Biochemist: Which surface of the target does the binder cover?

Structural biologist: A largely nonpolar helix and the neighbouring strand of TatD, a hydrolase from Actinomycetota. The binder's second helix lies against that helix, and its third strand pairs with the strand. All structures and binding changes here are computed, and none is confirmed by measurement.

Biochemist: The target sequence is: MIVFKILIDLLVEFNNPSSVILHSWTGGRKWTKRFRELDVYFSISGIVTYETAKDLQLSVQEIPINRLLLETDTPYLTPMPLKGQDNRPNFIEHTASKISSLLDIDENKLSEITIRNSRELLKR

The starting minibinder, with 67 residues, is: MKASIEIEFFNDKGSYSYTIDYEELLKHAREDDDESLRNAIKKIFEKAEKLIEENDAFPVFIFIDFD

Folding the sequences together gives this model.
Amino acid sequence: MIVFKILIDLLVEFNNPSSVILHSWTGGRKWTKRFRELDVYFSISGIVTYETAKDLQLSVQEIPINRLLLETDTPYLTPMPLKGQDNRPNFIEHTASKISSLLDIDENKLSEITIRNSRELLKR
Amino acid sequence: MKASIEIEFFNDKGSYSYTIDYEELLKHAREDDDESLRNAIKKIFEKAEKLIEENDAFPVFIFIDFD
């Protein structure tokens, strides 16, 4: 995808990559491995629970755990509702359960990690 | 499907955002004008760097939205 290649090239030169959030990330393992080298954050939405989102589900394991965010954990970091988030086909509460299953970690532990990541992002 | 690059800036002086949407990005790509597309995105990042340098109280966040 040409846009992703351009973004990576520009982020290599960007002085503040830790201020960047790849919001509602749906990329596969290849692109996830490329972007993770740039110290950016990845926000994961309920799309990860879709049966058809196999590439995203595999790529979640490639996200550095200290750069993983859940959209439900960052409400004031989420764009305004006019972005159409109300139309999601799956219940948002299943996102954390799906991610914890994919990563083979306790759901409460995952929640503690992603909340901590959000707090670290806000201190910057 | 829509995609956008949205940069939200806020500090103790207020908040504002800058967005380039998917149709505008596709327009540059369709004309086989990768340099124009790169320059448009580069200007967004240059503005973000300037605001991060000037920020005293609140972080500047860059949301890259993929629908």

We begin with leucine 37 to isoleucine, isoleucine 64 to lysine and aspartate 65 to alanine. On the target, Leu37 touches Ile6, Asp65 hydrogen-bonds to His23, and Ile64 contacts Leu7, Val20 and Leu22 while its backbone pairs with Ile21 and His23. Would these edits strengthen the grip?

Structural biologist: No, they are predicted to weaken it, and no reliable pose emerges. Burying lysine's charge among nonpolar residues is a plausible cost, though the edits aren't separated.

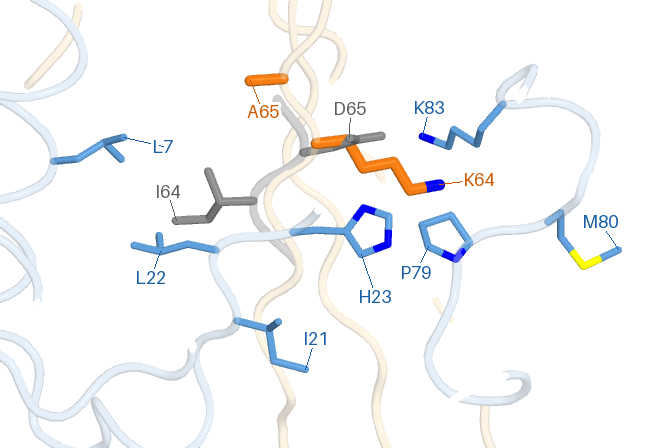
Isoleucine 64 to lysine and aspartate 65 to alanine, overlaid on the earlier pose near target Leu7, Leu22 and His23, with old side chains gray, new ones orange and target residues blue. Here and below, any dashes link polar atoms that lie close in one sampled model; the text counts only contacts that most of the models share.

Biochemist: Next, leucine 37 to isoleucine comes with glutamate 49 to alanine. Glu49 touches the target's Phe14 and hydrogen-bonds to its Asn15 backbone. How should this rank against the running best, still the starting design?

Structural biologist: Below it in predicted binding, with the placement uncertain. Alanine cannot make that hydrogen bond, but the branching of isoleucine in a helix could also be responsible.

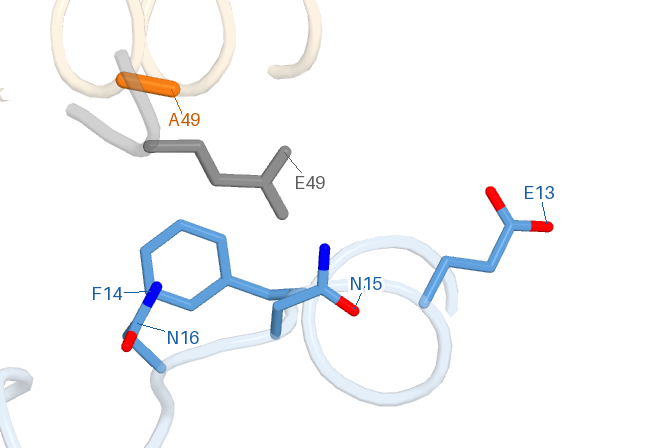
Glutamate 49 to alanine, overlaid on the earlier pose near target Phe14 and Asn15.

Biochemist: The binder's Ile52 rests against the target's Asn16. Would isoleucine 52 to histidine change binding?

Structural biologist: Essentially no, by prediction, so it isn't kept. Histidine only grazes the target's Ser18 and Arg124, suggesting an edge position that tolerates polarity.

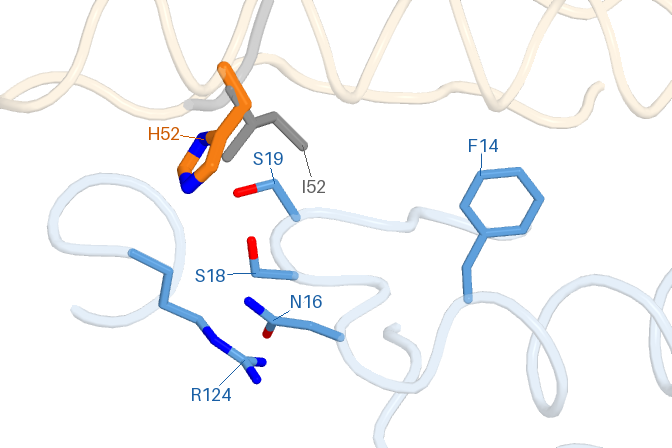
Isoleucine 52 to histidine near target Asn16, Ser18 and Arg124.

Biochemist: Ile5, in the binder's first strand, just brushes the target's Leu7. Does isoleucine 5 to tryptophan help or hurt?

Structural biologist: It is predicted to hurt, and the complex has no dependable arrangement. The large ring may crowd the interface or the binder's own core.

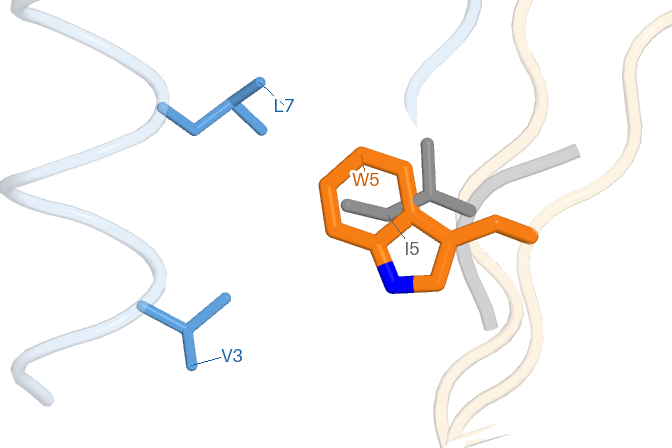
Isoleucine 5 to tryptophan near target Val3 and Leu7.

Biochemist: Now take glutamate 49 to alanine, isoleucine 52 to leucine and phenylalanine 61 to valine. The first two sit by the target's Phe14 to Asn16, and Phe61 contacts its Leu77, Leu121 and Leu122. Would the grip tighten?

Structural biologist: No, the modelled grip weakens and the pose is unresolved. Valine may fall short of those leucines, but it shares the result with the other edits.

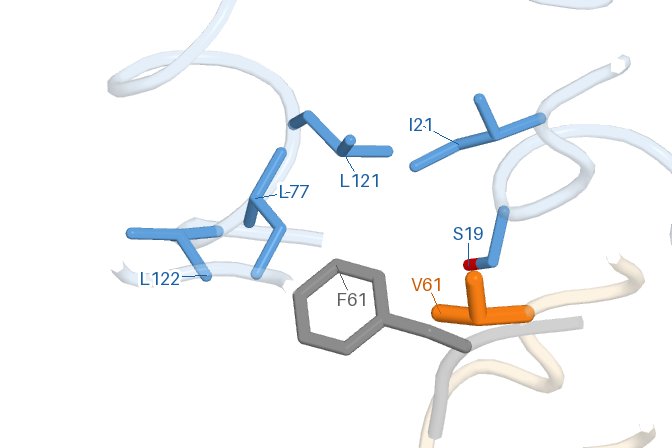
Phenylalanine 61 to valine near target Leu77, Leu121 and Leu122.

Biochemist: Arg38, on the binder's second helix, lies across the target's Ile6 and Leu10. Where does arginine 38 to aspartate rank?

Structural biologist: Far below the running best in the prediction, with no trustworthy pose. Aspartate loses arginine's reach and brings negative charge near the target's Asp9, which may be costly in this arrangement.

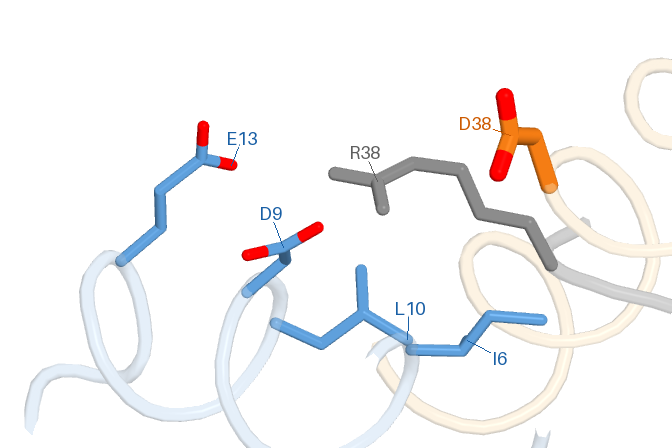
Arginine 38 to aspartate, overlaid on the earlier pose near target Ile6, Asp9 and Leu10.

Biochemist: The binder's Phe45 nestles against the target's Leu10, Leu11 and Phe14. Would phenylalanine 45 to tyrosine bind any differently?

Structural biologist: Yes, much more weakly as computed, and its placement is unclear. The added hydroxyl probably finds neither room nor a partner in that nonpolar patch.

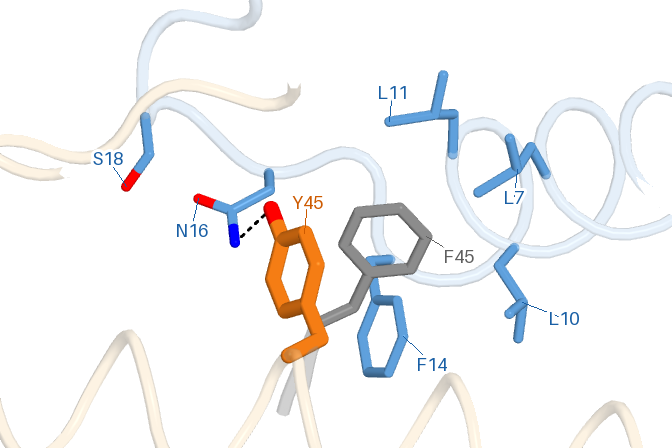
Phenylalanine 45 to tyrosine near target Leu10, Leu11 and Phe14.

Biochemist: Does phenylalanine 61 to threonine alone, beside the target's Leu77, Leu121 and Leu122, help or hurt?

Structural biologist: It hurts predicted binding, leaving no convincing pose. Like valine, threonine is short and branched, so this position seems to prefer a longer nonpolar side chain.

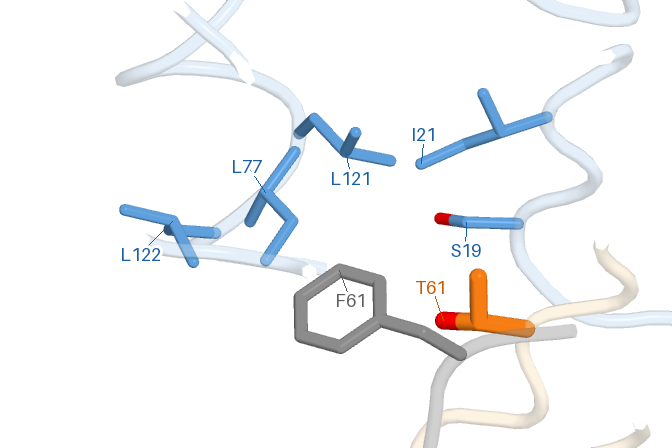
Phenylalanine 61 to threonine near target Leu77, Leu121 and Leu122.

Biochemist: Would glutamate 49 to lysine, at the contact with the target's Asn15, plus phenylalanine 61 to methionine, by those same leucines, strengthen the grip?

Structural biologist: No, predicted binding stays roughly where it was, so the starting design remains. Lys49 skims the target's Phe14, and Met61 settles on its Ile21. Neither the aromatic ring nor the Asn15 hydrogen bond appears indispensable.

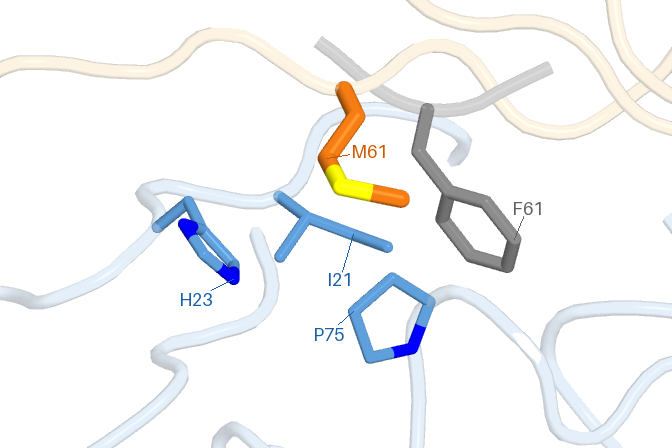
Phenylalanine 61 to methionine near target Ile21 and His23, with the old binder overlaid on the new pose.

Biochemist: This step combines arginine 38 to aspartate, phenylalanine 45 to leucine and phenylalanine 63 to histidine. Arg38 and Phe45 cover the target's helix from Ile6 to Phe14, and Phe63 touches its Ile21, His23 and Leu77. How does it rank?

Structural biologist: Above the running best in predicted binding, so all three carry forward. The pose shifts. His63 hydrogen-bonds to the target's His23, and Leu45 meets its Glu13 and Phe14. The binder's Ala3 and Ile5 now engage target Leu7, and its Ile20 reaches Leu10. Asp38 sits near the like charge of target Asp9, so the other edits may be compensating for it, though neither is isolated.

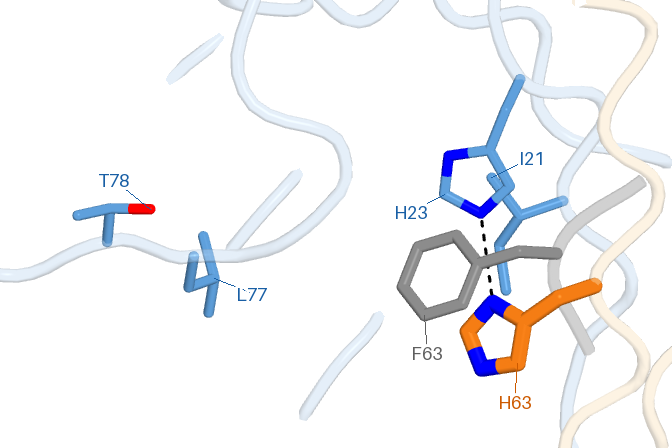
Phenylalanine 63 to histidine near target Ile21, His23 and Leu77.

Biochemist: Next come leucine 26 to asparagine, alanine 29 to leucine and aspartate 67 to asparagine. Leu26 and Ala29, in the binder's first helix, touch the target's Ile2 and Ile6, while Asp67 has no lasting contact. Any difference?

Structural biologist: Yes, predicted binding is far weaker, with no reliable pose. Asparagine puts polarity against the isoleucines, and leucine may overfill alanine's space. Either could explain it.

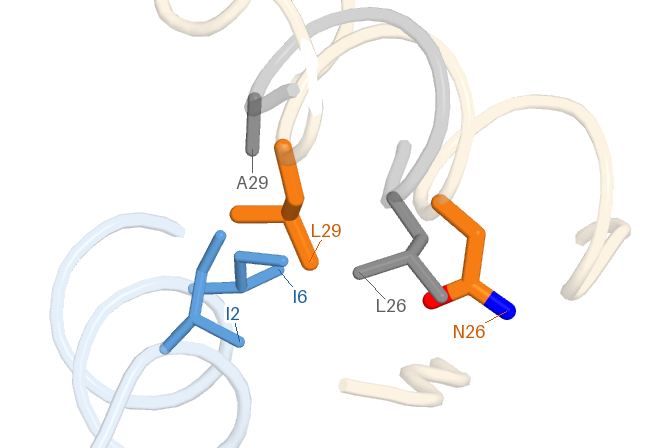
Alanine 29 to leucine and leucine 26 to asparagine, overlaid on the earlier pose near target Ile2 and Ile6.

Biochemist: On the target, the binder's Ile5 contacts Leu7, and its Tyr22 covers Val3 and Ile6. Does isoleucine 5 to methionine with tyrosine 22 to arginine help or hurt?

Structural biologist: It hurts badly in the prediction, and the placement becomes uncertain. A charge on that nonpolar face is suspect, although methionine could also disturb the packing.

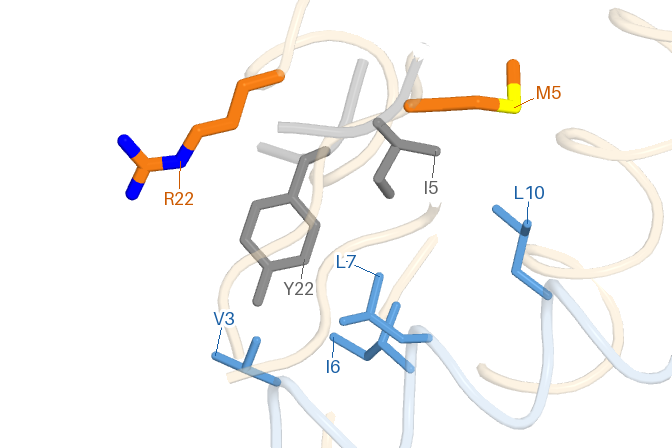
Isoleucine 5 to methionine and tyrosine 22 to arginine, overlaid on the earlier pose near target Val3, Ile6 and Leu7.

Biochemist: The binder's Lys42 grazes the target's Glu13, and its Asp65 lies against His23. Would lysine 42 to arginine with aspartate 65 to arginine strengthen the grip?

Structural biologist: Yes, it is predicted to, and both edits are kept. Arg65 still lies against the target's His23, while Arg42 holds no steady contact. Elsewhere, the binder's Glu31, Leu37 and Ile44 reach the target's helix as other contacts fade. These changes don't clearly explain the gain.

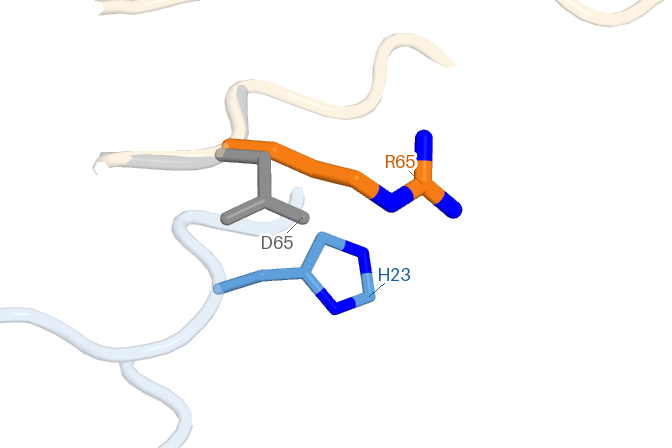
Aspartate 65 to arginine beside target His23.

Biochemist: Consider tyrosine 22 to leucine, leucine 37 to tyrosine and proline 59 to leucine. On the target, Tyr22 covers Val3 and Ile6, Leu37 touches Ile6, and Pro59 brushes Ser18 and Arg124. Where does this rank?

Structural biologist: Level with the running best as modelled, so none is kept. Tyr37 adds a hydrogen bond to the target's Asp9, but Leu22 only skims its Leu7 and Leu10, and Leu59 stays peripheral. Gains and losses may cancel.

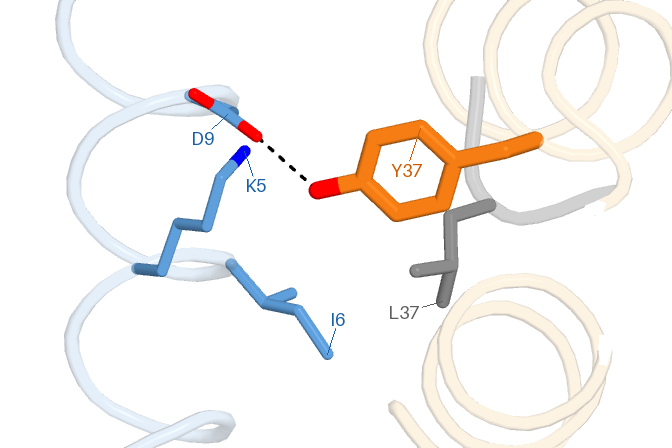
Leucine 37 to tyrosine near target Ile6 and Asp9.

Biochemist: Now tyrosine 22 to leucine joins glutamate 31 to glutamine and phenylalanine 66 to tyrosine. Glu31 touches the target's Ile2, and Phe66 sits among its Phe4, Leu7 and Trp25, pairing backbones with His23. Would binding differ?

Structural biologist: Yes, it is computed to be much weaker. Leu22 touches target Val3, Gln31 loses contact, and Tyr66 moves to the target's Met1 and Val3, giving up the backbone pairing. Since Leu22 was tolerated in the previous step, a hydroxyl unsuited to the nonpolar pocket is my leading guess.

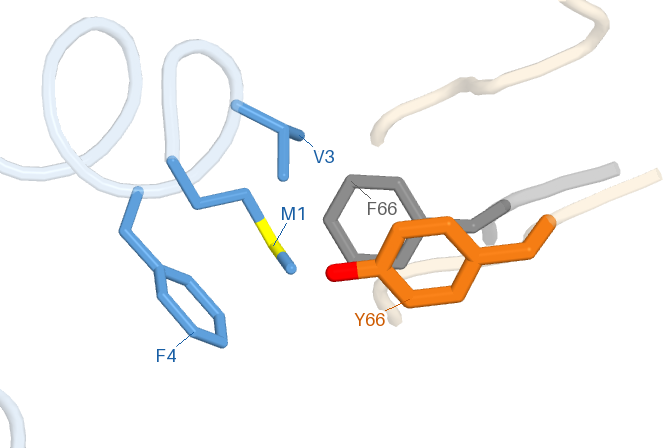
Phenylalanine 66 to tyrosine near target Met1, Val3 and Phe4, with the old binder overlaid on the new pose.

Biochemist: The binder's Ile64 contacts the target's Leu7 and Leu22 and pairs with its strand. Does isoleucine 64 to leucine help or hurt?

Structural biologist: It is predicted to hurt greatly, and no dependable pose remains. The two are isomers, so shape probably matters: isoleucine branches near the backbone, which suits a strand and may fit this site more closely.

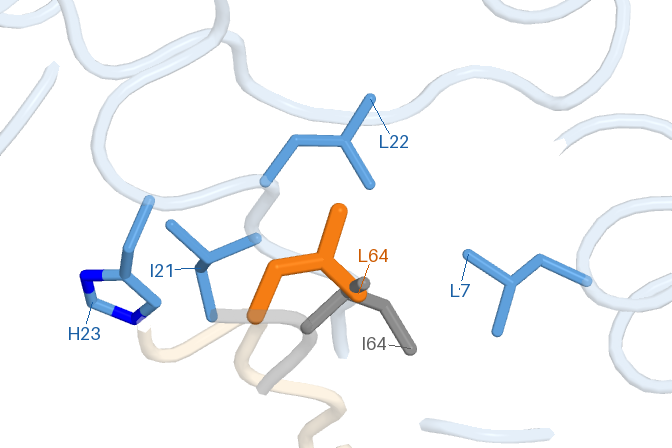
Isoleucine 64 to leucine, overlaid on the earlier pose near target Leu7, Ile21, Leu22 and His23.

Biochemist: Ile44, on the binder's second helix, touches the target's Leu10. Would isoleucine 44 to methionine strengthen the grip?

Structural biologist: Yes, predicted binding strengthens, and the edit is kept. Met44 itself makes no lasting target contact, but the binder's Ala3, Ile20 and Leu25 regain target Leu7, Leu10 and Ile6, respectively, while some other contacts lapse. The effect may be indirect, through repacking within the binder.

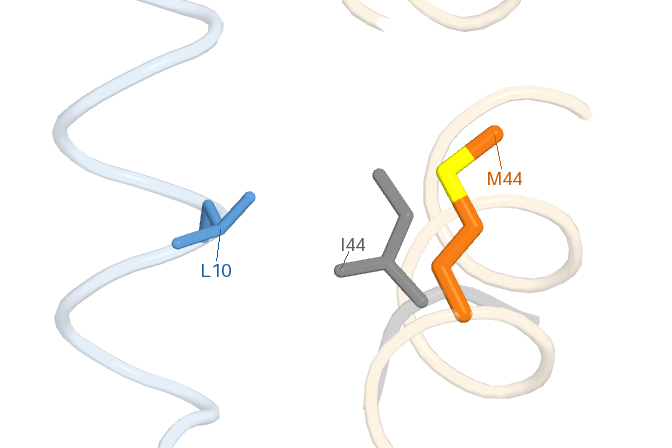
Isoleucine 44 to methionine near target Leu10.

Biochemist: Which design is best overall?

Structural biologist: That last one, carrying Asp38, Arg42, Met44, Leu45, His63 and Arg65. It ranks far above the start in predicted binding, with a confidently modelled interface. Its sequence is: MKASIEIEFFNDKGSYSYTIDYEELLKHAREDDDESLDNAIRKMLEKAEKLIEENDAFPVFIHIRFD

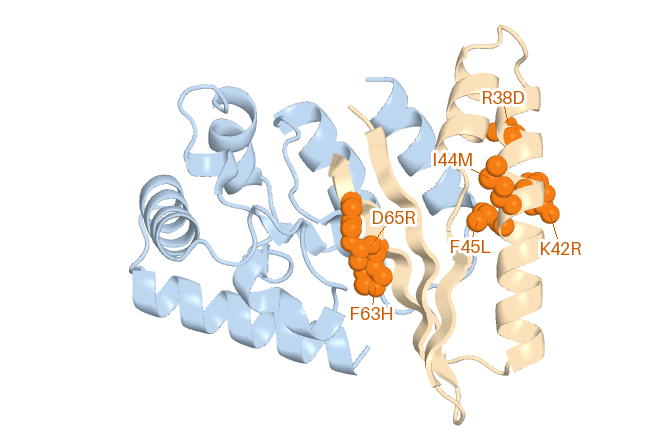
The final complex, with the target pale blue, the binder pale orange and side chains that differ from the start as orange spheres.

Biochemist: So what does this target want from a binder?

Structural biologist: The predictions favor nonpolar cover for the target's helix, from Ile2 to Phe14, supplied by the binder's Ile5, Tyr22, Leu25, Leu26, Ala29, Ile41 and Leu45. They also favor backbone pairing with the target's strand, with binder Ile62 and Ile64 against its leucines and Phe66 against its Phe4 and Trp25. Binder position 61 seems to need a sizeable nonpolar side chain.

Polar groups suit the margins. In the final model, the binder's His63 and Arg65 meet target His23, and its Arg42 forms a salt bridge with Glu13, though none was tested alone. Asp38 is retained without evidence that it helps.

The predictions argue against tryptophan at binder position 5, tyrosine at 45, threonine at 61 and even leucine at 64. Less certainly, because the edits came in groups, they discourage charge at 22 or 64, polarity at 26, bulk at 29 and a hydroxyl at 66.